# Reading a minibinder's interface with a GrpB family protein

The target is a GrpB family protein from Oceanicaulis: MGEDAAVFQLSPDPADARRRAEAAFETWRRQHGRQLPRTARIDHVGSTAIEGCETRGDLDIAVRVPEDAFGAARDYLDRTHAADTQAARRKGYAAFTAPGYALEVGVQLVVMGDEQDRLLDFRDALTSDRALLARYNALKRAYRGREMARYREAKAAFIRDILDT

The starting binder is a helical minibinder of 74 residues: NSSDDTEKKMEKAKRELVDFAKKNGDVDAIIDFFQENFGEFHDSVRERMKKMSLDELLDHLLRAILNAYYLRIR

The predicted pose of the binder on its target:
């Protein structure tokens, strides 16, 4: 929240940032995975899930569920997480932040097939396409030191272009 | 160009929010206006937003409009 007023910075050591996010993801999955509906799919997504990707060092977690499991998953995350203050909820989508970590941890709960159910697609596109990853990294470097809001707008447009043909 | 169309829609939505807020300095009305167009906030978030100044609330909601049009990744 106050983070959005900050200047956009990149981790000086993306590999270390990735290792820290991976460790936090394993801790999160151990703490919460069995409490979520059995049909939930839990994945590490975002820049720390992509080898060689520039990153701020935040952990992004996707929790994907069938429609009939959304209510139970949301109720659990409501009891154990804080609501993401910058993401309005709708049928089939809710976002959260996980307390108690040394890094920022975001959790996005989506119904499989929802229009927001694209986090894995983005991760996989960048993982499988070195030129695309290079373009994403170049964008991040170009915005280093600039206002977070400007970076987020540019990033969002880039992601949209990749996912919408 | 769907990316350009989305950006235009987002910028229009931002202008509409700012215009509404200029005409209505009421925090509750501004939050209701946002929710009618973009989805609802959890009650705990709404309670926090009610305590913001108008400038803080506008800044917060303008950022949240991004998440209504684009994929949220941190």
């Amino acid at each position: 929240m106050g983070e959005d007023a900050a200047v956009f910075q990149l981790s000086p050591d993306p590999a270390d940032a990735r290792r820290r996010a991976e460790a936090a993801f394993e801790t999160w999955r151990r703490q919460h995975g069995r409490q979520l509906p059995r049909t939930a799919r839990i994945d590490h997504v975002g820049s720390t899930a992509i080898e060689g990707c520039e990153t701020r060092g935040d952990l992004d977690i996707a929790v994907r569920v069938p429609e009939d499991a959304f209510g139970a998953a949301r109720d659990y995350l409501d009891r154990t997480h804080a609501a993401d203050t910058q993401a309005a909820r709708r049928k089939g989508y809710a976002a959260f932040t996980a307390p108690g970590y040394a890094l920022e941890v975001g959790v996005q709960l989506v119904v499989m097939g929802d229009e927001q159910d694209r986090l894995l697609d983005f991760r996989d596109a960048l993982t499988s396409d070195r030129a695309l990853l290079a373009r994403y990294n170049a964008l991040k470097r170009a915005y280093r030191g600039r206002e977070m809001a400007r970076y987020r707008e540019a990033k969002a447009a880039f992601i949209r272009d990749i996912l919408d043909t | 160009n769907s990316s350009d169309d989305t950006e235009k829609k987002m910028e229009k939505a931002k202008r509409e929010l700012v215009d509404f807020a200029k005409k209505n300095g009421d925090v509750d009305a501004i939050i209701d206006f946002f929710q009618e167009n973009f989805g609802e906030f959890h009650d705990s978030v709404r309670e926090r937003m009610k305590k913001m100044s108008l400038d803080e609330l506008l800044d917060h909601l303008l950022r949240a409009i991004l998440n209504a049009y684009y994929l949220r990744i941190r």

The site includes an acidic patch (Asp58, Asp60, Asp84), a loop running through Thr85 to Arg90, and a helical surface bearing Leu119, Phe122 and the stretch from Arg152 to Arg160. All structures here are computed, and every effect on binding is inferred from those models without any measurement. The starting binder is our first lead.

## Round 1: R74L

Is R74L bad news for binding?

Result: Yes, the prediction is far worse. Arg74, the binder's last residue, lies against the target's Asp58 and Asp60 and forms a salt bridge with Asp84. With leucine, no reliable bound arrangement emerges. A hydrocarbon side chain probably leaves this cluster of carboxylates without a partner.

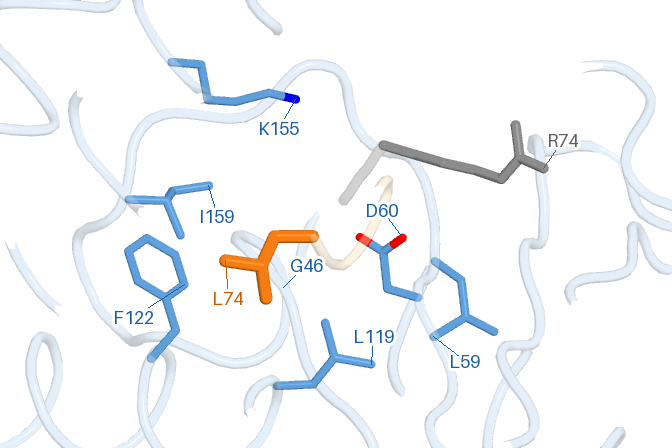
R74L overlaid on the lead's pose near target Asp60, Phe122 and Lys155, with the old side chain gray, the new one orange and target residues blue. These views use one predicted model apiece and draw its polar contacts as dashes; some don't hold up in repeat predictions, and the text doesn't count them.

## Round 2: S3E/H60E/L66Y

Does the S3E/H60E/L66Y variant lose affinity?

Result: Yes, predicted affinity drops sharply. In the lead, Ser3 grazes the target, His60 hydrogen-bonds to the backbone of target Thr85, and Leu66 rests on Arg152, Glu153 and Ala156. The variant has no dependable placement. Glutamate may fail to replace histidine's hydrogen bond, but the three mutations cannot be separated.

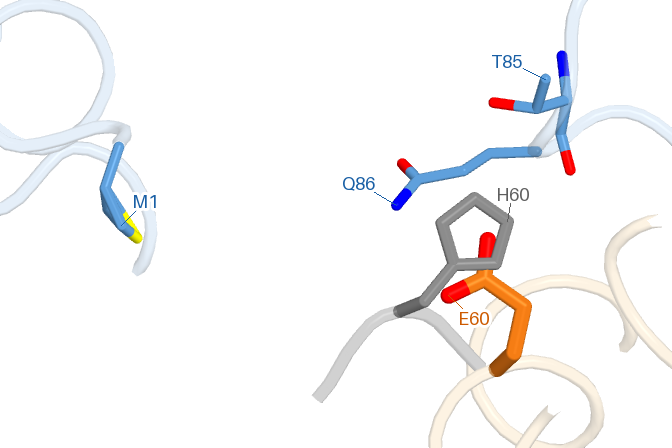
H60E beside target Met1, Thr85 and Gln86.

## Round 3: S2T/K14E/V45I

Would S2T/K14E/V45I be a step backward?

Result: Yes, a long one in the model. Binder Ser2 hardly reaches the target, Val45 sits on Thr85, and Lys14 pairs with Glu153. No convincing complex forms after the changes. Two are conservative, so suspicion falls on K14E, which would turn attraction into repulsion, though it is not tested alone.

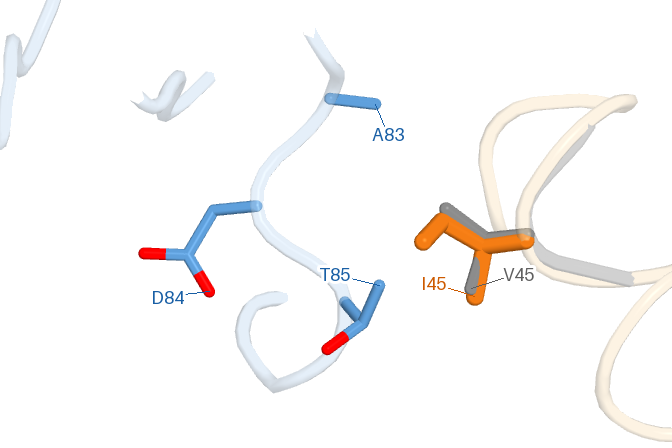
V45I overlaid on the lead's pose near target Ala83, Asp84 and Thr85.

## Round 4: Y70L/L71Q/I73R

What would you anticipate from Y70L/L71Q/I73R?

Result: A steep predicted decline. The binder's Tyr70 covers target Ala156 and Arg160, while Leu71 and Ile73 share Leu119 and Ile159, with Ile73 also reaching Phe122. The variant cannot be placed with confidence. Glutamine and arginine plausibly pay too much to shed water on this oily surface.

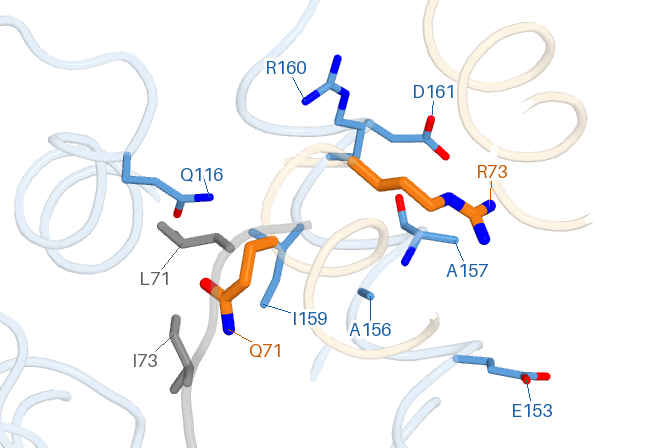
L71Q and I73R overlaid on the lead's pose near target Gln116, Ala156, Ile159 and Arg160.

## Round 5: F34P/E40Q/L66V

How would you describe the impact of F34P/E40Q/L66V?

Result: Strongly negative, by prediction. The binder shifts, and none of the new residues holds a steady contact. Lost are Phe34's light touch on target Ala88, Glu40's backbone hydrogen bond to Arg89, and Leu66's packing. Proline may distort the second helix, and valine has less reach than leucine.

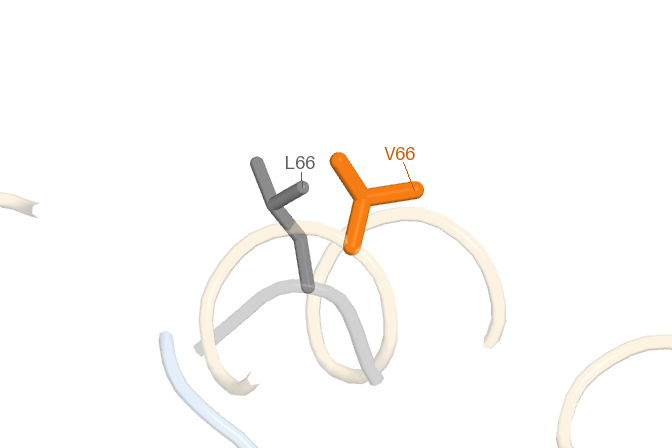
L66V, with the old binder overlaid on the new pose and no target residue near enough to draw.

## Round 6: F38Y/L66F/L71M

Is F38Y/L66F/L71M bad news for the binder?

Result: No, the model finds it neither good nor bad. Tyr38 gives up a faint contact with target Ala88. Phe66 keeps Glu153 and Ala156 but loses Arg152, and Met71 keeps Arg118, Leu119 and Ile159 but loses Gln116. Both positions seem to accept another sizeable hydrophobic residue. The lead stays unchanged.

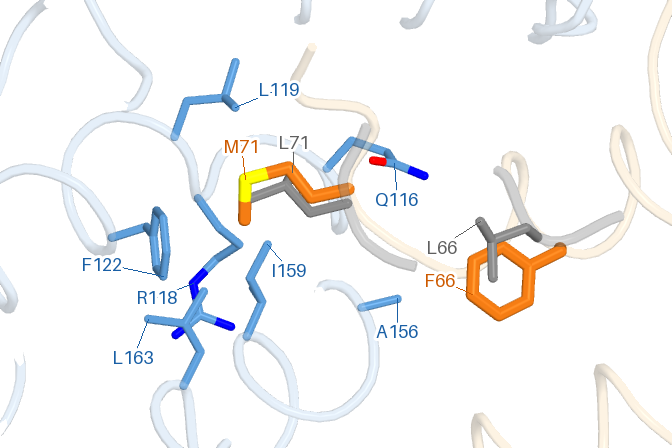
L66F and L71M among target Arg118, Leu119, Ala156 and Ile159.

## Round 7: R63I

Does the R63I variant lose affinity?

Result: No, computed affinity is about the same. Binder Arg63 forms a salt bridge with the target's Asp4. Isoleucine gives that up but still touches Asp4 and adds Gln86. Either the bridge is worth little or the new packing compensates. The mutation is not kept.

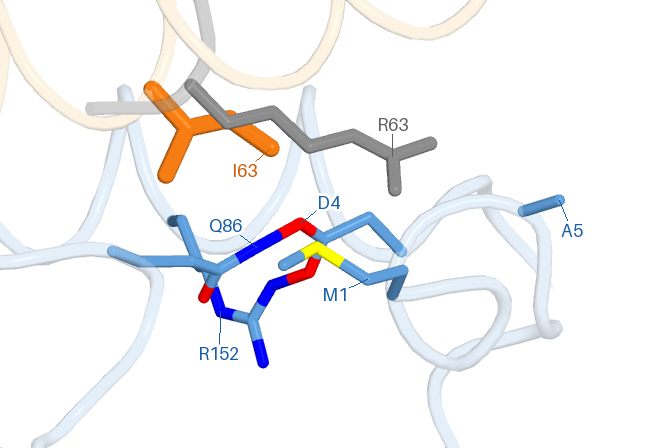
R63I near target Asp4, Gln86 and Arg152.

## Round 8: K14Y/I73Y/R74K

Would K14Y/I73Y/R74K set the binder back?

Result: Yes, predicted binding worsens greatly, with no trustworthy pose. Tyr14 cannot form Lys14's salt bridge with target Glu153, and Tyr73 may be too bulky for isoleucine's place against Phe122 and Ile159. Lys74 preserves the charge but lacks arginine's broad hydrogen-bonding group. Any of these could contribute.

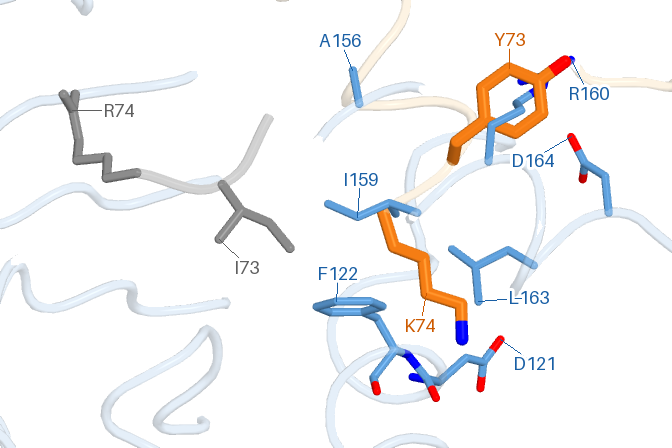
I73Y and R74K overlaid on the lead's pose near target Phe122, Ile159 and Leu163.

## Round 9: T6E/F41Y/L66E

If you tried T6E/F41Y/L66E, what would you expect?

Result: A large decline in modelled binding. Binder position 6 trades a hydrogen bond with target Arg160 for a salt bridge with Arg90, and position 41 moves from Ala87 and Ala88 to Thr85. Glu66 holds none of leucine's contacts, perhaps because target Glu153 repels it. New contacts appear, but they do not make up for the changes overall.

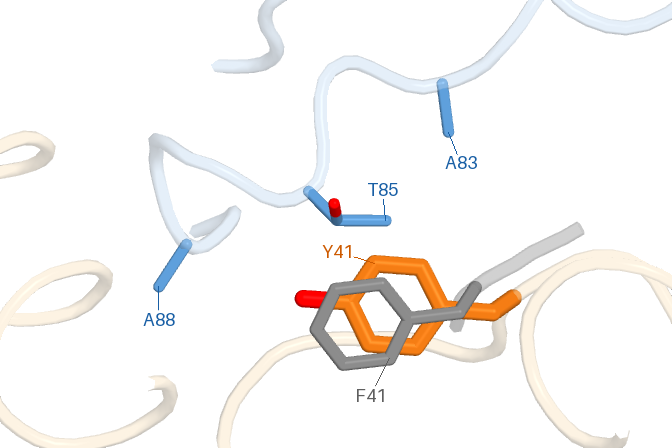
F41Y near target Ala83, Thr85 and Ala88, with the old binder overlaid on the new pose.

## Round 10: S3E/R63K/L71F

What impact does S3E/R63K/L71F have?

Result: Negative, the model suggests. Binder Glu3 turns a faint contact into a salt bridge with Arg160, but lies near the target's acidic Asp161. Lys63 loses target Asp4. Phe71 reaches farther than leucine, adding Phe122 and Leu163, while binder Ile73 loses Ile159 and Arg74 loses its backbone bond to Lys155. The larger ring may displace its neighbors.

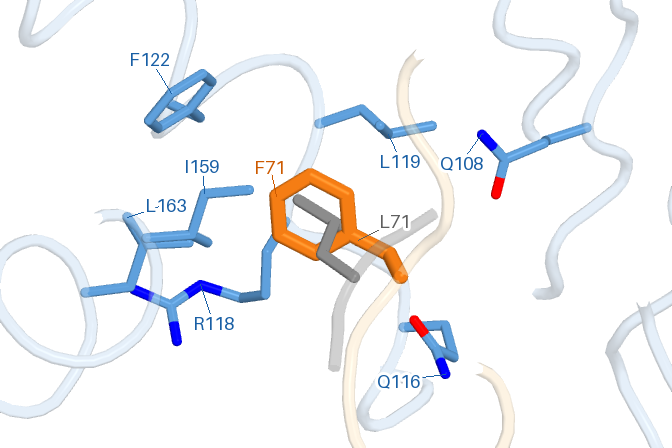
L71F among target Leu119, Phe122, Ile159 and Leu163.

## Round 11: G39F/F41L/R48S

Does G39F/F41L/R48S spell trouble for binding?

Result: Yes, serious trouble in the prediction, which finds no secure placement. In the lead, Gly39 skims target Ala88 and Arg89, Phe41 rests on Ala87 and Ala88, and Arg48 touches Met1. The binder's loop may need glycine's flexibility, although shrinking the other two side chains could also matter.

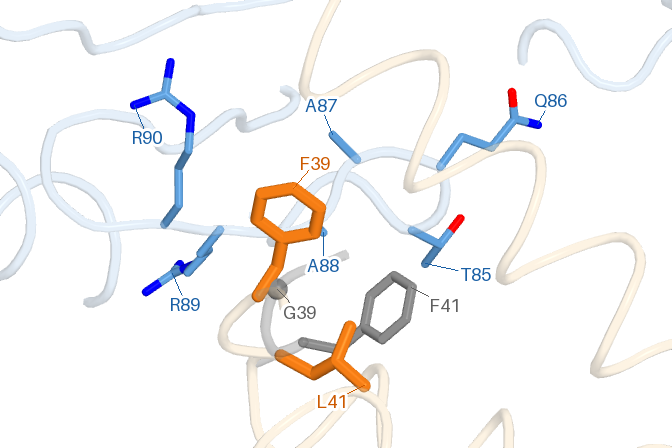
G39F and F41L beside the target loop from Thr85 to Arg90.

## Round 12: A64V

Does the A64V variant lose affinity?

Result: No, it gains predicted affinity. Binder Ala64 only brushes target Gln86, whereas valine packs against Gln86, Ala87 and Ala88. Its two extra methyl groups appear to fill a gap beside that loop. Binder residues 67 and 68 also gain backbone hydrogen bonds to Gln116, while Ile73 loses Leu119. This variant becomes the current lead.

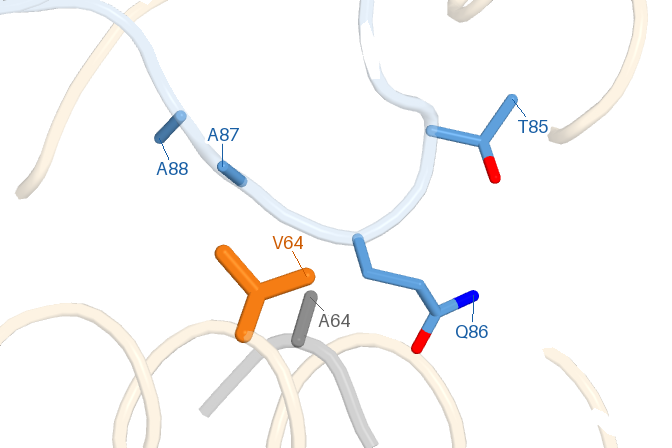
A64V beside target Gln86, Ala87 and Ala88.

## Round 13: K14R/R63Q/A68R

Would K14R/R63Q/A68R be a step backward?

Result: No, a predicted step forward. Binder Gln63 gives up arginine's bonds to target Asp4 and Gln86, but removes a positive charge near Arg152. Arg68 replaces alanine's backbone bond to Gln116 with a salt bridge to Glu115, and lies against Arg90 despite their like charges. Position 14 has no steady contact before or after. Better charge matching is a reasonable guess, and all three mutations join the current lead.

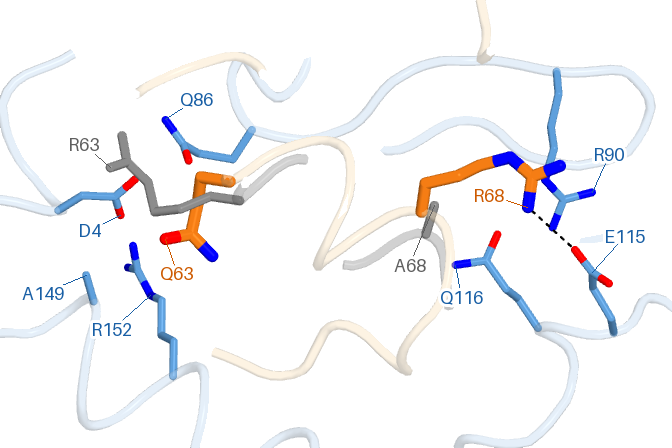
R63Q and A68R near target Gln86, Arg90, Glu115 and Arg152.

## Round 14: F41Y/R68Y/R72E

What outcome would you anticipate for F41Y/R68Y/R72E?

Result: A severe computed decline, with no credible pose. The lead's Phe41 sits on target Ala88, Arg68 pairs with Glu115, and Arg72 pairs with Asp84. Neither replacement for arginine can keep its salt bridge, and Glu72 would probably be repelled by the acidic patch. The share due to Tyr41 is unknown.

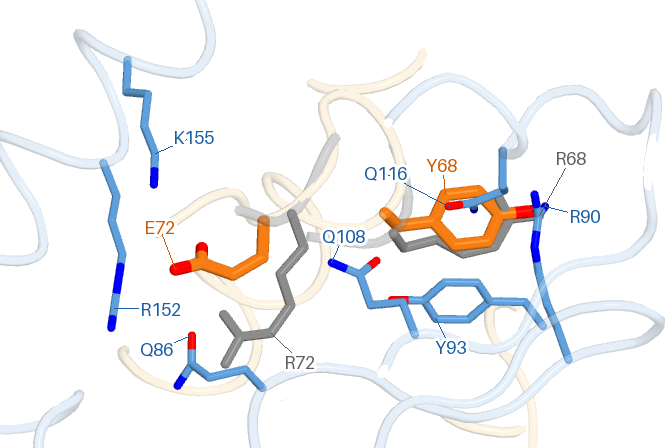
R68Y and R72E near target Gln86, Arg90, Gln108 and Gln116.

## Round 15: D4E/T6K/E7R

How does D4E/T6K/E7R affect binding?

Result: Positively, the model suggests. Binder Thr6 has no steady contact in the current lead, but Lys6 reaches Arg160 and forms a salt bridge with Asp164, despite nearby target Arg118. Binder position 4 stays out of contact and position 7 still only grazes Arg160. Binder Ser3 gains a hydrogen bond to Asp161, and Arg14 pairs with Glu153. The first helix seems better anchored, and the three mutations carry forward together.

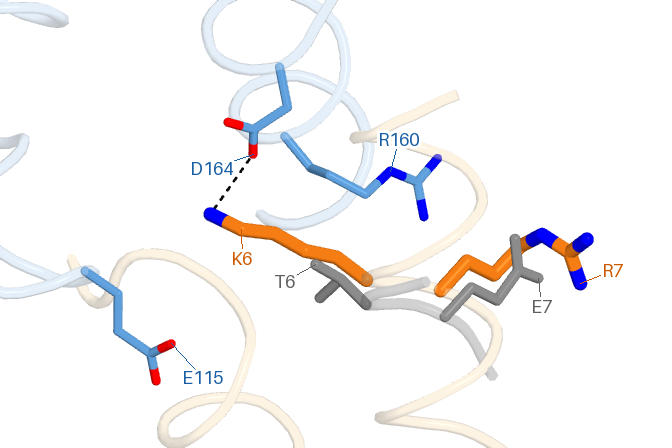
T6K and E7R near target Glu115, Arg160 and Asp164.

## Round 16: S2T/V45I/R48Y

Is S2T/V45I/R48Y bad news?

Result: No, predicted binding barely moves. Binder Thr2 remains peripheral, Ile45 touches target Ala83 and Thr85 as valine does, and Tyr48 takes over arginine's contact with Thr85. The current lead stands. Tolerance of S2T and V45I here strengthens the suspicion of K14E in round 3, though the background differs.

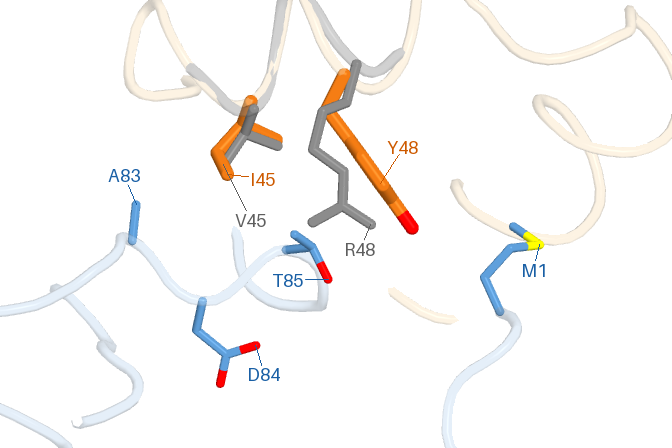
V45I and R48Y near target Ala83, Asp84 and Thr85.

## Round 17: Y70Q

Does the Y70Q variant lose affinity?

Result: Yes, predicted affinity falls. Binder Tyr70 packs against target Ala156 and Arg160 and hydrogen-bonds to the latter. Glutamine keeps Ala156 and gains a backbone bond to Gln116, but loses Arg160. Binder Ser3 also loses its bonds to Arg160, Asp161 and Asp164, suggesting that the ring helps organize this whole corner.

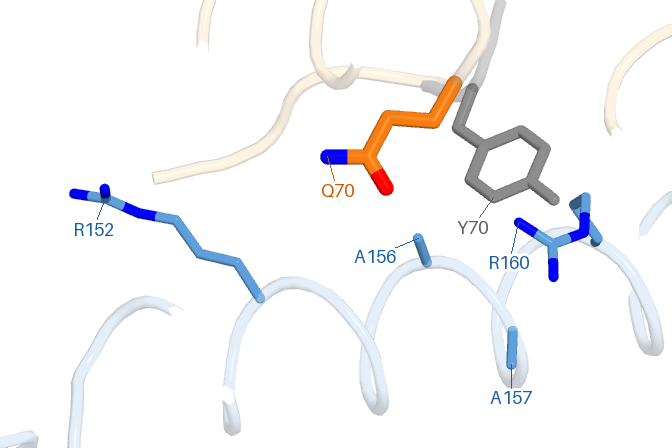
Y70Q near target Arg152, Ala156 and Arg160.

## What this target wants

The best design is the lead from round 15, carrying D4E/T6K/E7R/K14R/R63Q/A64V/A68R, and it is predicted to bind far better than the start.

Its sequence is: NSSEDKRKKMEKARRELVDFAKKNGDVDAIIDFFQENFGEFHDSVRERMKKMSLDELLDHLLQVILNRYYLRIR

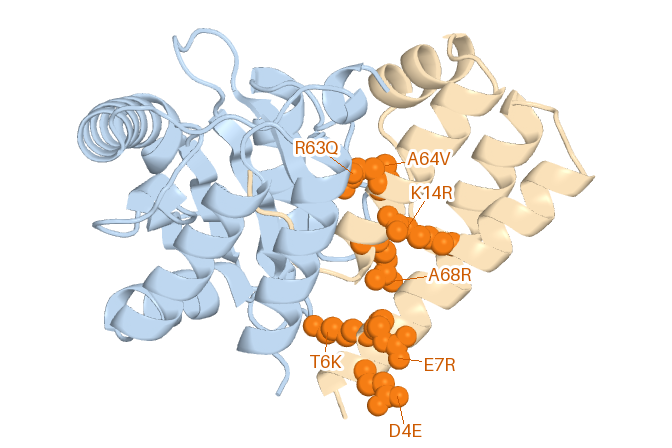
The final complex, with the target pale blue, the binder pale orange and side chains that differ from the start as orange spheres.

The predictions favor a binder whose tail matches two kinds of surface. Arg72 and Arg74 meet the acidic patch around target Asp84, while Leu71 and Ile73 cover the hydrophobic surface of Leu119, Phe122 and Ile159. Beside them, Tyr70 holds target Arg160. Single mutations support arginine at 74 and tyrosine at 70, while the rest is inferred from combinations.

Along the binder's last helix, the models favor valine over alanine at 64, against the target's Gln86 to Ala88 loop, and leucine or phenylalanine at 66. Position 63 does not need a positive charge. Basic residues at binder positions 6, 14 and 68 find target Asp164, Glu153 and Glu115, though each arrives with other mutations. Positions 2, 45 and 48 appear more forgiving.

The models discourage removing the tail's positive charges, making 71 and 73 polar, or replacing the ring at 70 with glutamine. With less certainty, they also argue against acidic residues at 14 or 66 facing target Glu153, proline in the second helix, and a bulky replacement for Gly39.